The target is phosphoribosyl-AMP cyclohydrolase, an enzyme of histidine biosynthesis. The site combines a stretch of strand, rich in acidic and hydrophobic side chains, with the end of a helix and nearby loops.

Target sequence: MEEFDVDLDFGGAGHTDDGDGLVAVIAQDADSRDVLMLAYATREAVARTATTGRAHYYSRSRDELWEKGATSGNTQSVDEIRVDCDGDALLYLVAQTGGACHTGHESCFHRTLDGDTVGDQVFDPDDAY

Starting nanobody sequence: QVQLQESGGGLVQPGGSLRLSCAASGFTFSLANMRWYRQAPGEEREFVAFINVDGDDTNYADSVKGRFTISRDNGKNTLYLQMNSLKPEDTAVYFCVAARPLKPPSWGQGTQVTVSS

Here is the predicted structure of the unmutated complex.
């Protein structure tokens, strides 16, 4: 487990079933600056991200640490990790391969609240399956 | 102290080839994602190519796909850019950029590539 110079408030975004604290993580495309997704990370997930350069998150629904795109190939290579002012959220500036969303869109934020689709679909999730 | 030193630039005729190198020191090279950027006179810096820490994930700007190849040798702490089928619009200063998640990105000084008849 790696020590960080900045005090992170793990637990500010909840806890795992084992009691490990979570922080929120926003992934933003380093080049386009589009916000791609919101996810969560334990201290271990952040440490793995820092040491491997590949984005790692914690899935609350699956109760497991996961590397983005390890199976699908839609990986996120992390250029920089920034910390919000309260220390309970991180910004991952990433180089996104393919799309960040399982729907095939570049961003998981591809619907307006009234249900209109915005942004580009960069792969068709139905064509390959 | 982080140092990134580009080399291999120069004057080349259209259709020619160049290989750029970027020698890295002062940090653990194998833990950095690497990019090439370029900047033509009067223009903003432009992304050219990306390679991750292991070298198994690469990405290119559309304008250079099929002509340029990024590679790295983690044993020699060196990043490369093979540039083939060069065009006058490839004329620019080319920068090596290292990104490590815990630090701001580090930039080299750049090497001039000029494609002219």
């Amino acid at each position: 487990m790696e020590e960080f110079d900045v005090d992170l408030d793990f637990g500010g975004a909840g806890h795992t079933d084992d009691g490990d604290g979570l922080v929120a993580v926003i992934a933003q495309d380093a080049d386009s600056r589009d916000v791609l997704m919101l996810a969560y990370a334990t201290r271990e997930a952040v440490a793995r991200t820092a040491t491997t350069g590949r984005a790692h998150y914690y899935s609350r629904s699956r109760d497991e640490l996961w590397e983005k795109g390890a199976t699908s190939g839609n990986t996120q290579s992390v250029d920089e990790i920034r910390v919000d002012c309260d220390g309970d959220a991180l910004l991952y500036l990433v180089a996104q391969t393919g799309g960040a969303c399982h729907t095939g869109h570049e961003s998981c934020f591809h619907r307006t609240l009234d249900g209109d689709t915005v942004g580009d679909q960069v792969f068709d999730p139905d064509d390959a399956y | 102290q982080v140092q990134l030193q580009e080399s291999g630039g120069g004057l080349v005729q259209p259709g020619g080839s160049l290989r750029l190198s970027c020698a890295a020191s002062g940090f653990t090279f194998s833990l950095a994602n690497m990019r090439w950027y370029r900047q033509a006179p009067g223009e903003e810096r432009e992304f050219v190519a990306f390679i991750n820490v292991d070298g198994d994930d690469t990405n290119y700007a559309d304008s250079v796909k099929g002509r340029f190849t990024i590679s790295r040798d983690n044993g020699k702490n060196t990043l490369y850019l093979q540039m083939n089928s060069l065009k006058p619009e490839d004329t620019a200063v080319y920068f090596c950029v290292a990104a490590r998640p815990l630090k701001p990105p580090s930039w080299g000084q750049g090497t001039q590539v000029t494609v002219s008849s």

All structures and outcomes here are computed, and none has been measured. Numbering runs sequentially along each chain and follows no antibody scheme. Each trial makes one or more replacements in the baseline, the best nanobody so far, and is compared with it.

## Trial 1: CDR1 and CDR2

R35Y/V53Q makes the modelled interaction weaker. Binder R35 forms a salt bridge with target D79, while V53 only grazes target T52. Neutral tyrosine cannot keep that charge pair, a plausible cost, but the variant has no reliable pose and neither replacement is isolated.

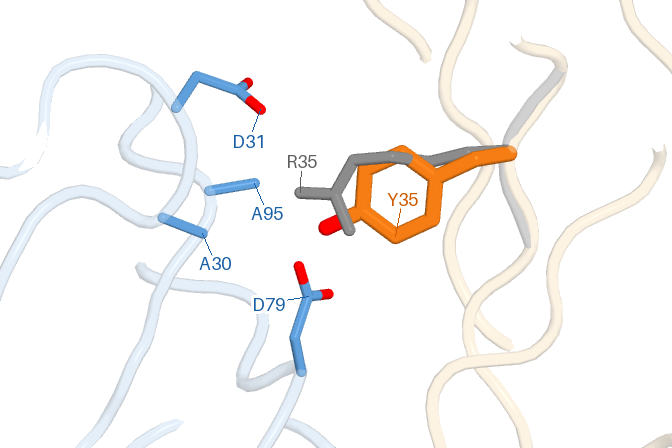
R35Y laid onto the baseline pose near target D31 and D79, with the old side chain gray, the new one orange and target residues blue. Throughout, dashed lines are the polar contacts of just the one model drawn; the description keeps to bonds found in a majority of the models.

## Trial 2: Positions 53 and 57

With V53R/D57A, the modelled interaction gets much stronger, and both replacements enter the baseline. R53 hydrogen-bonds to the backbone of target T51 and T52, plausibly because a helix end exposes carbonyls that suit arginine. A57 gives up a hydrogen bond to target T97. Elsewhere, binder R35 and F47 settle against target D31, while P101 leaves target V78.

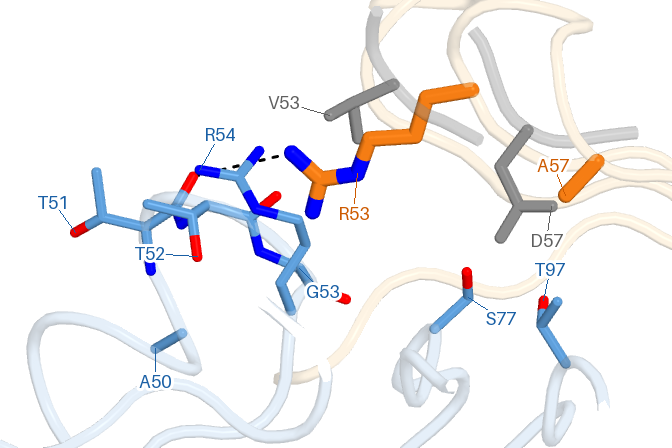
V53R/D57A near target T51, T52 and T97.

## Trial 3: Position 33

N33L leaves the modelled interaction much weaker. In this baseline, N33 of CDR1 hydrogen-bonds to target D79. Leucine is similar in size but cannot donate that bond, so it may leave the carboxylate against a nonpolar surface. The variant's placement is too uncertain to confirm this.

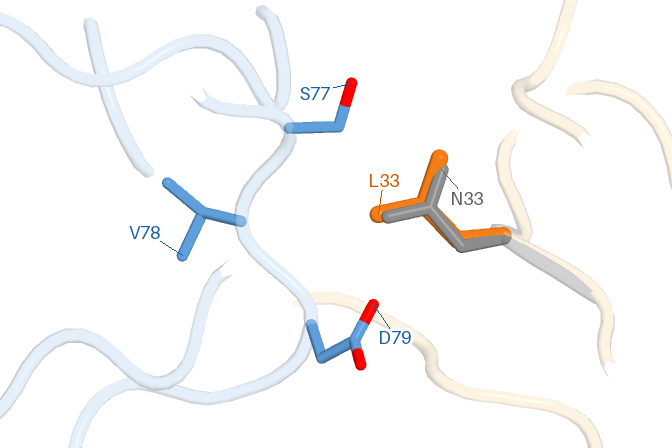
N33L laid onto the baseline pose beside target S77, V78 and D79.

## Trial 4: Two tyrosines

The modelled interaction gets much weaker with R53Y/P104Y, and no dependable pose emerges. Tyrosine probably cannot reproduce the bonds from R53 to the backbone of target T51 and T52. Binder P104 only brushes target E80, but losing a proline could also change the shape of CDR3.

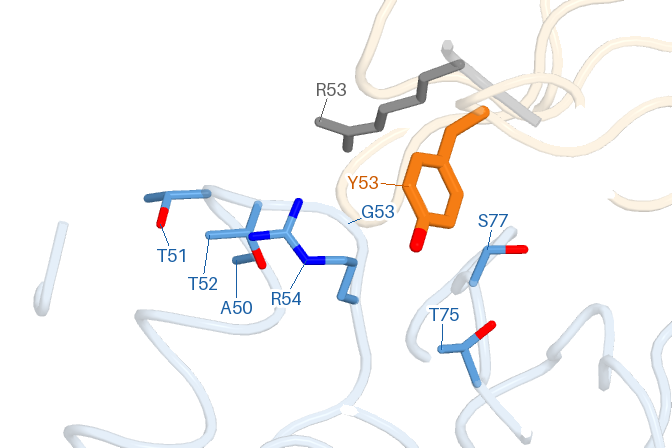
R53Y near target T51, T52 and G53.

## Trial 5: Positions 33 and 50

N33L/F50E gives a much weaker modelled interaction, with no trustworthy placement. Besides removing the hydrogen-bond donor to target D79, it puts a charge where the F50 ring rests on target A95. That looks unfavorable, but N33L alone is costly enough to obscure the effect of F50E.

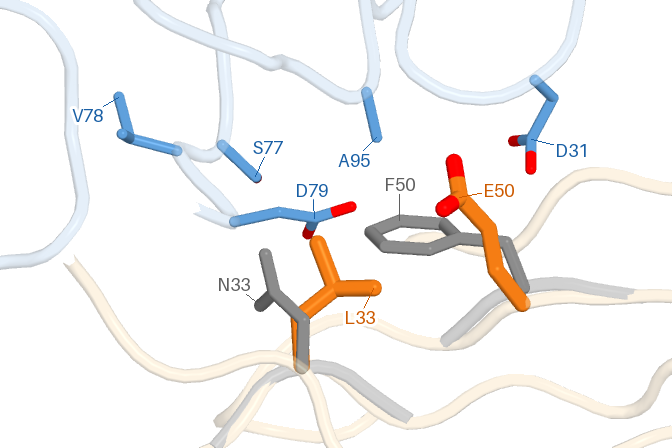
N33L/F50E laid onto the baseline pose near target D79 and A95.

## Trial 6: Aspartate at 105

After P105D, the modelled interaction is much weaker. P105 in CDR3 makes only glancing contact with target E80. Aspartate may be repelled by this acidic neighborhood, though the variant's pose is uncertain.

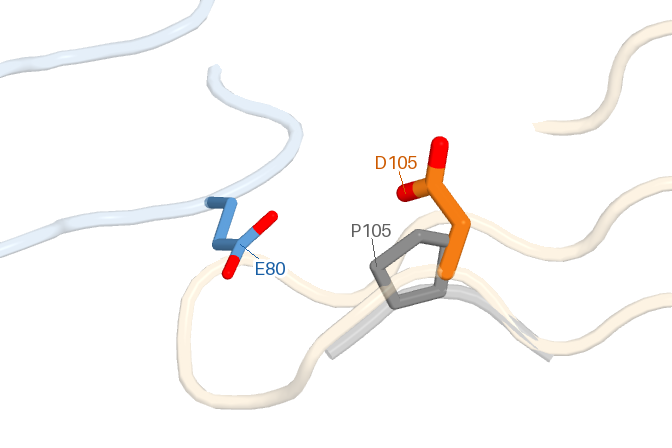
P105D laid onto the baseline pose beside target E80.

## Trial 7: Positions 33 and 102

N33L/L102W greatly weakens the modelled interaction and leaves the pose unresolved. Binder L102 lies against target A50, where tryptophan might be too bulky. However, losing the bond from N33 to target D79 could explain the result by itself.

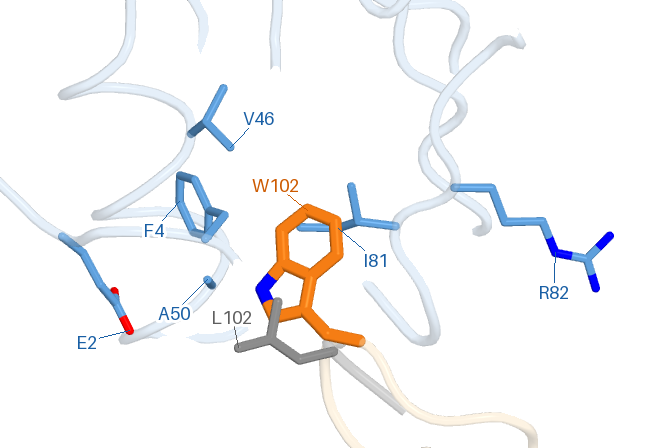
L102W laid onto the baseline pose near target A50 and I81.

## Trial 8: Positions 53 and 103

With R53V/K103R, the modelled interaction becomes much weaker. Valine loses the backbone bonds to target T51 and T52, whereas position 103 skims target E80 either way. Binder R35 and Y37 also lose contacts with target D31. A regained salt bridge from binder D54 to target R54, and renewed P101 packing against target V78, do not compensate. Since A57 remains, this suggests that R53 drives the gain in trial 2.

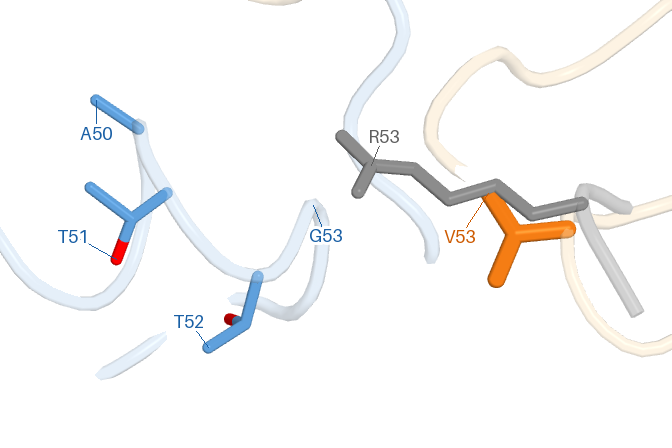
R53V beside target T51 and T52.

## Trial 9: Positions 99 and 101

A99S/P101I leaves the modelled interaction about the same, so the baseline stays. Serine sits against target D79 as alanine does. I101 keeps the backbone hydrogen bond with target I81 and extends its packing to target T49 and V78. However, binder R100 loses its backbone bond with target D79, and L102 leaves target A50. The gains and losses may cancel.

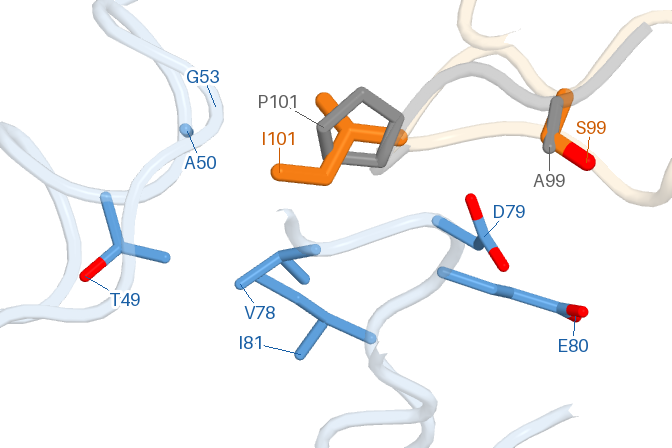
A99S/P101I near target T49, V78, D79 and I81.

## Trial 10: Positions 33 and 53

N33Q/R53K makes the modelled interaction much weaker, without a reliable pose. Both replacements keep the general chemistry but change the geometry. Glutamine may overshoot target D79, and lysine lacks arginine's broad, flat donor group for the backbone of target T51 and T52. Either could be responsible.

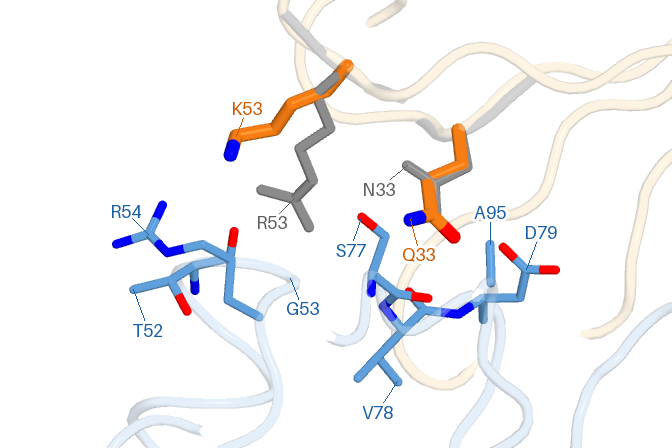
N33Q/R53K laid onto the baseline pose near target T52 and D79.

## Trial 11: Positions 53 and 101

A much weaker modelled interaction follows R53M/P101W. Methionine cannot donate arginine's hydrogen bonds to the target helix, and tryptophan may crowd the spot where P101 meets target A50 and I81. With no settled pose, both explanations remain tentative.

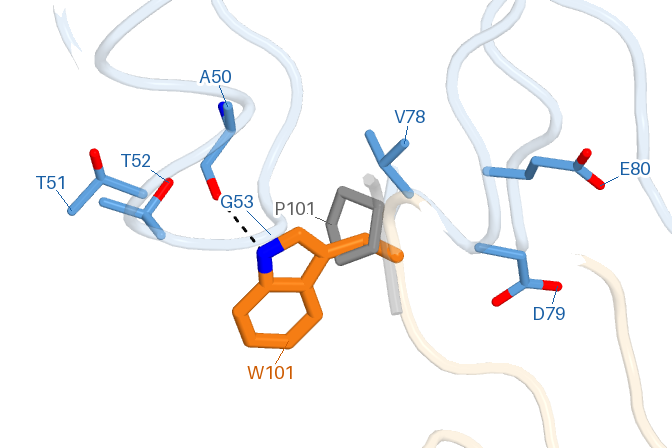
P101W near target A50, V78 and D79.

## Trial 12: Arginine at 105

P105R makes the modelled interaction stronger and joins the baseline. Where proline only grazes target E80, arginine forms salt bridges with target D31 and D79 and hydrogen-bonds to the backbone of target A30. Aspartate and arginine both remove the proline yet have opposite effects, which points to charge as the deciding property.

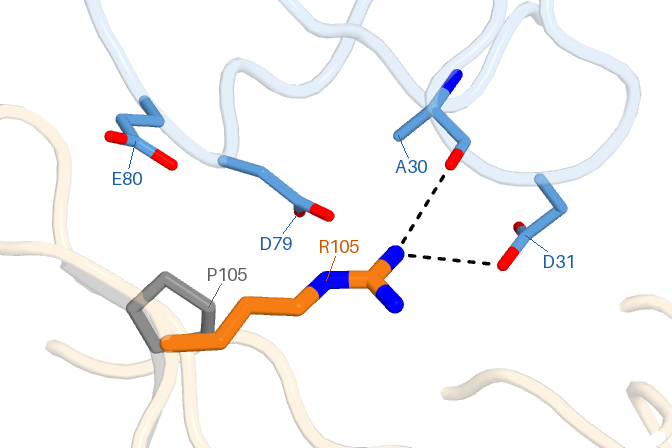
P105R among target A30, D31, D79 and E80.

## Trial 13: Positions 101 and 104

The modelled interaction gets weaker with P101M/P104K. M101 adds packing against target T49, G53 and V78 and a backbone bond with target D79, while K104 only brushes target E80. As in trial 9, binder R100 loses its bond with target D79 and L102 leaves target A50. The contacts do not clearly explain the decline, though removing both prolines may loosen the loop.

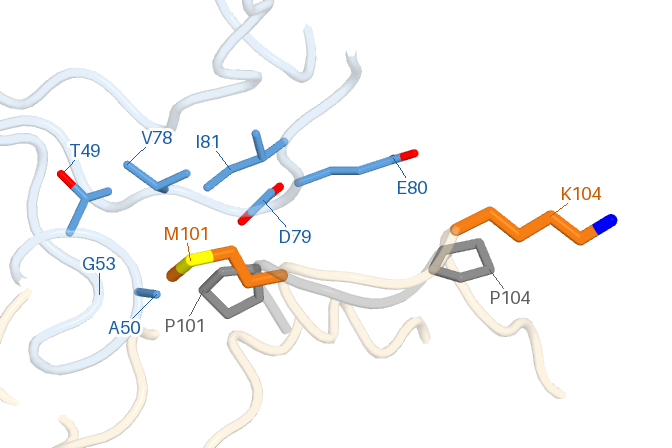
P101M/P104K near target T49, V78, D79 and E80.

## Trial 14: Position 99

A99G weakens the modelled interaction. Alanine's methyl group rests against target D79, which glycine hardly reaches. The lost packing, added backbone flexibility or both probably account for the result.

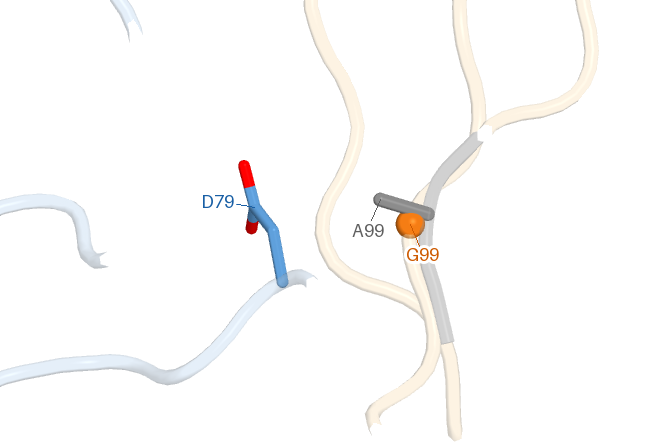
A99G beside target D79.

## Trial 15: Positions 53 and 99

With R53E/A99Y, the modelled interaction is much weaker and the pose uncertain. Glutamate cannot donate hydrogen bonds to the carbonyls of target T51 and T52, and tyrosine may not fit where A99 meets target D79. Their effects cannot be separated.

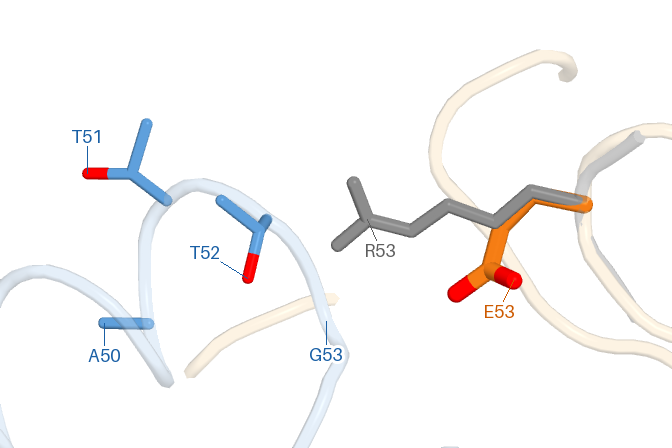
R53E laid onto the baseline pose beside target T51 and T52.

## Trial 16: Positions 52 and 99

N52Y/A99W sharply weakens the modelled interaction. Binder N52 lightly touches target S77, and A99 already sits against target D79. Large rings could push the nanobody off this strand, although there is no dependable pose to show it.

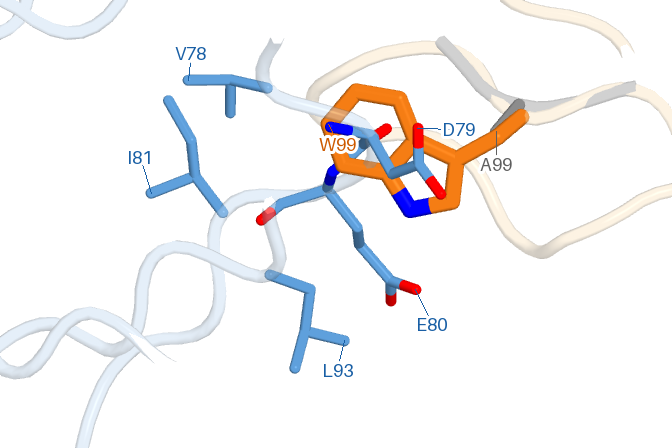
A99W laid onto the baseline pose near target V78, D79 and E80.

## Trial 17: Position 35

R35G makes the modelled interaction much weaker, with no reliable placement. In this baseline, R35 lies against target D31 and forms salt bridges with it and with target D79. Glycine removes the whole side chain, so this single replacement supports the importance of R35 suspected in trial 1.

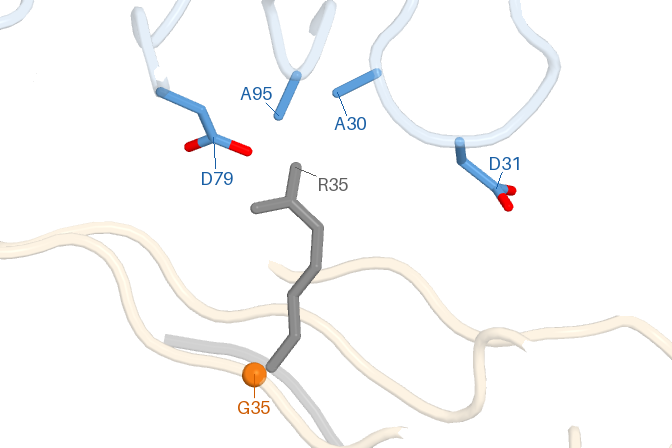
R35G near target D31 and D79.

## Trial 18: Positions 57 and 102

The modelled interaction gets stronger with A57I/L102P, and both replacements are kept. I57 only skims target T75, S77 and T97. Position 102 shifts its packing from target A50 to I81 and takes over the I81 backbone bond from binder P101. P101 gains packing against target V78 and D79, while binder R100 loses its backbone bond with D79. Proline may hold CDR3 in a shape that suits the strand, but neither replacement is tested alone.

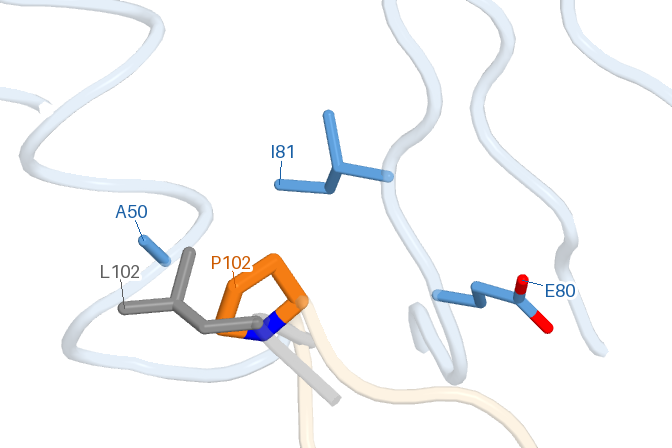
L102P near target A50, E80 and I81.

## What the predictions favor

The best design overall carries V53R/D57I/L102P/P105R. Its modelled interaction is much stronger than that of the start, and its interface is predicted with confidence.

Final sequence: QVQLQESGGGLVQPGGSLRLSCAASGFTFSLANMRWYRQAPGEEREFVAFINRDGDITNYADSVKGRFTISRDNGKNTLYLQMNSLKPEDTAVYFCVAARPPKPRSWGQGTQVTVSS

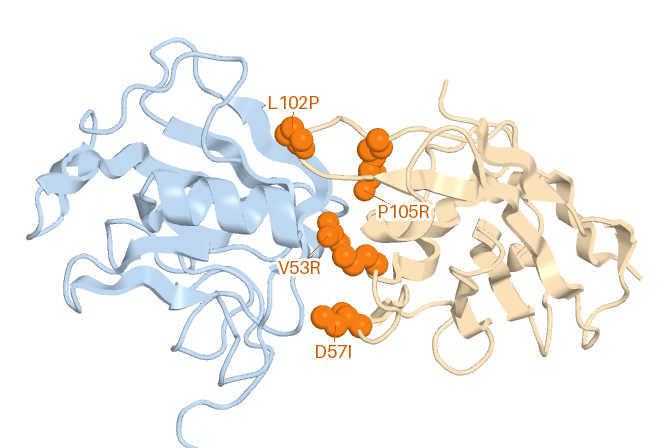
The final complex, with the target pale blue, the binder pale orange and side chains that differ from the start as orange spheres.

The predictions favor positive charge and hydrogen-bond donors facing target D31 and D79. In the final binder, R35 pairs with both, R105 pairs with D31, Y37 hydrogen-bonds to D31, and N33 bonds to D79 and the target V78 backbone. At the helix end, they favor arginine at binder position 53, reaching the backbone of target T51 and T52.

Along the strand, compact binder residues fare well: A99, P101 and P102 lie against target V78, D79 and I81, and A99S/P101I is tolerated in an earlier baseline. Binder F47 adds aromatic packing against target D31, as F50 does against target S77 and A95.

The clearest choices to avoid in the binder are leucine at 33, glycine at 35 or 99, and aspartate at 105. Every variant that replaces R53 or puts a large aromatic ring into CDR3 is also predicted to bind much more weakly, although that evidence comes only from paired replacements.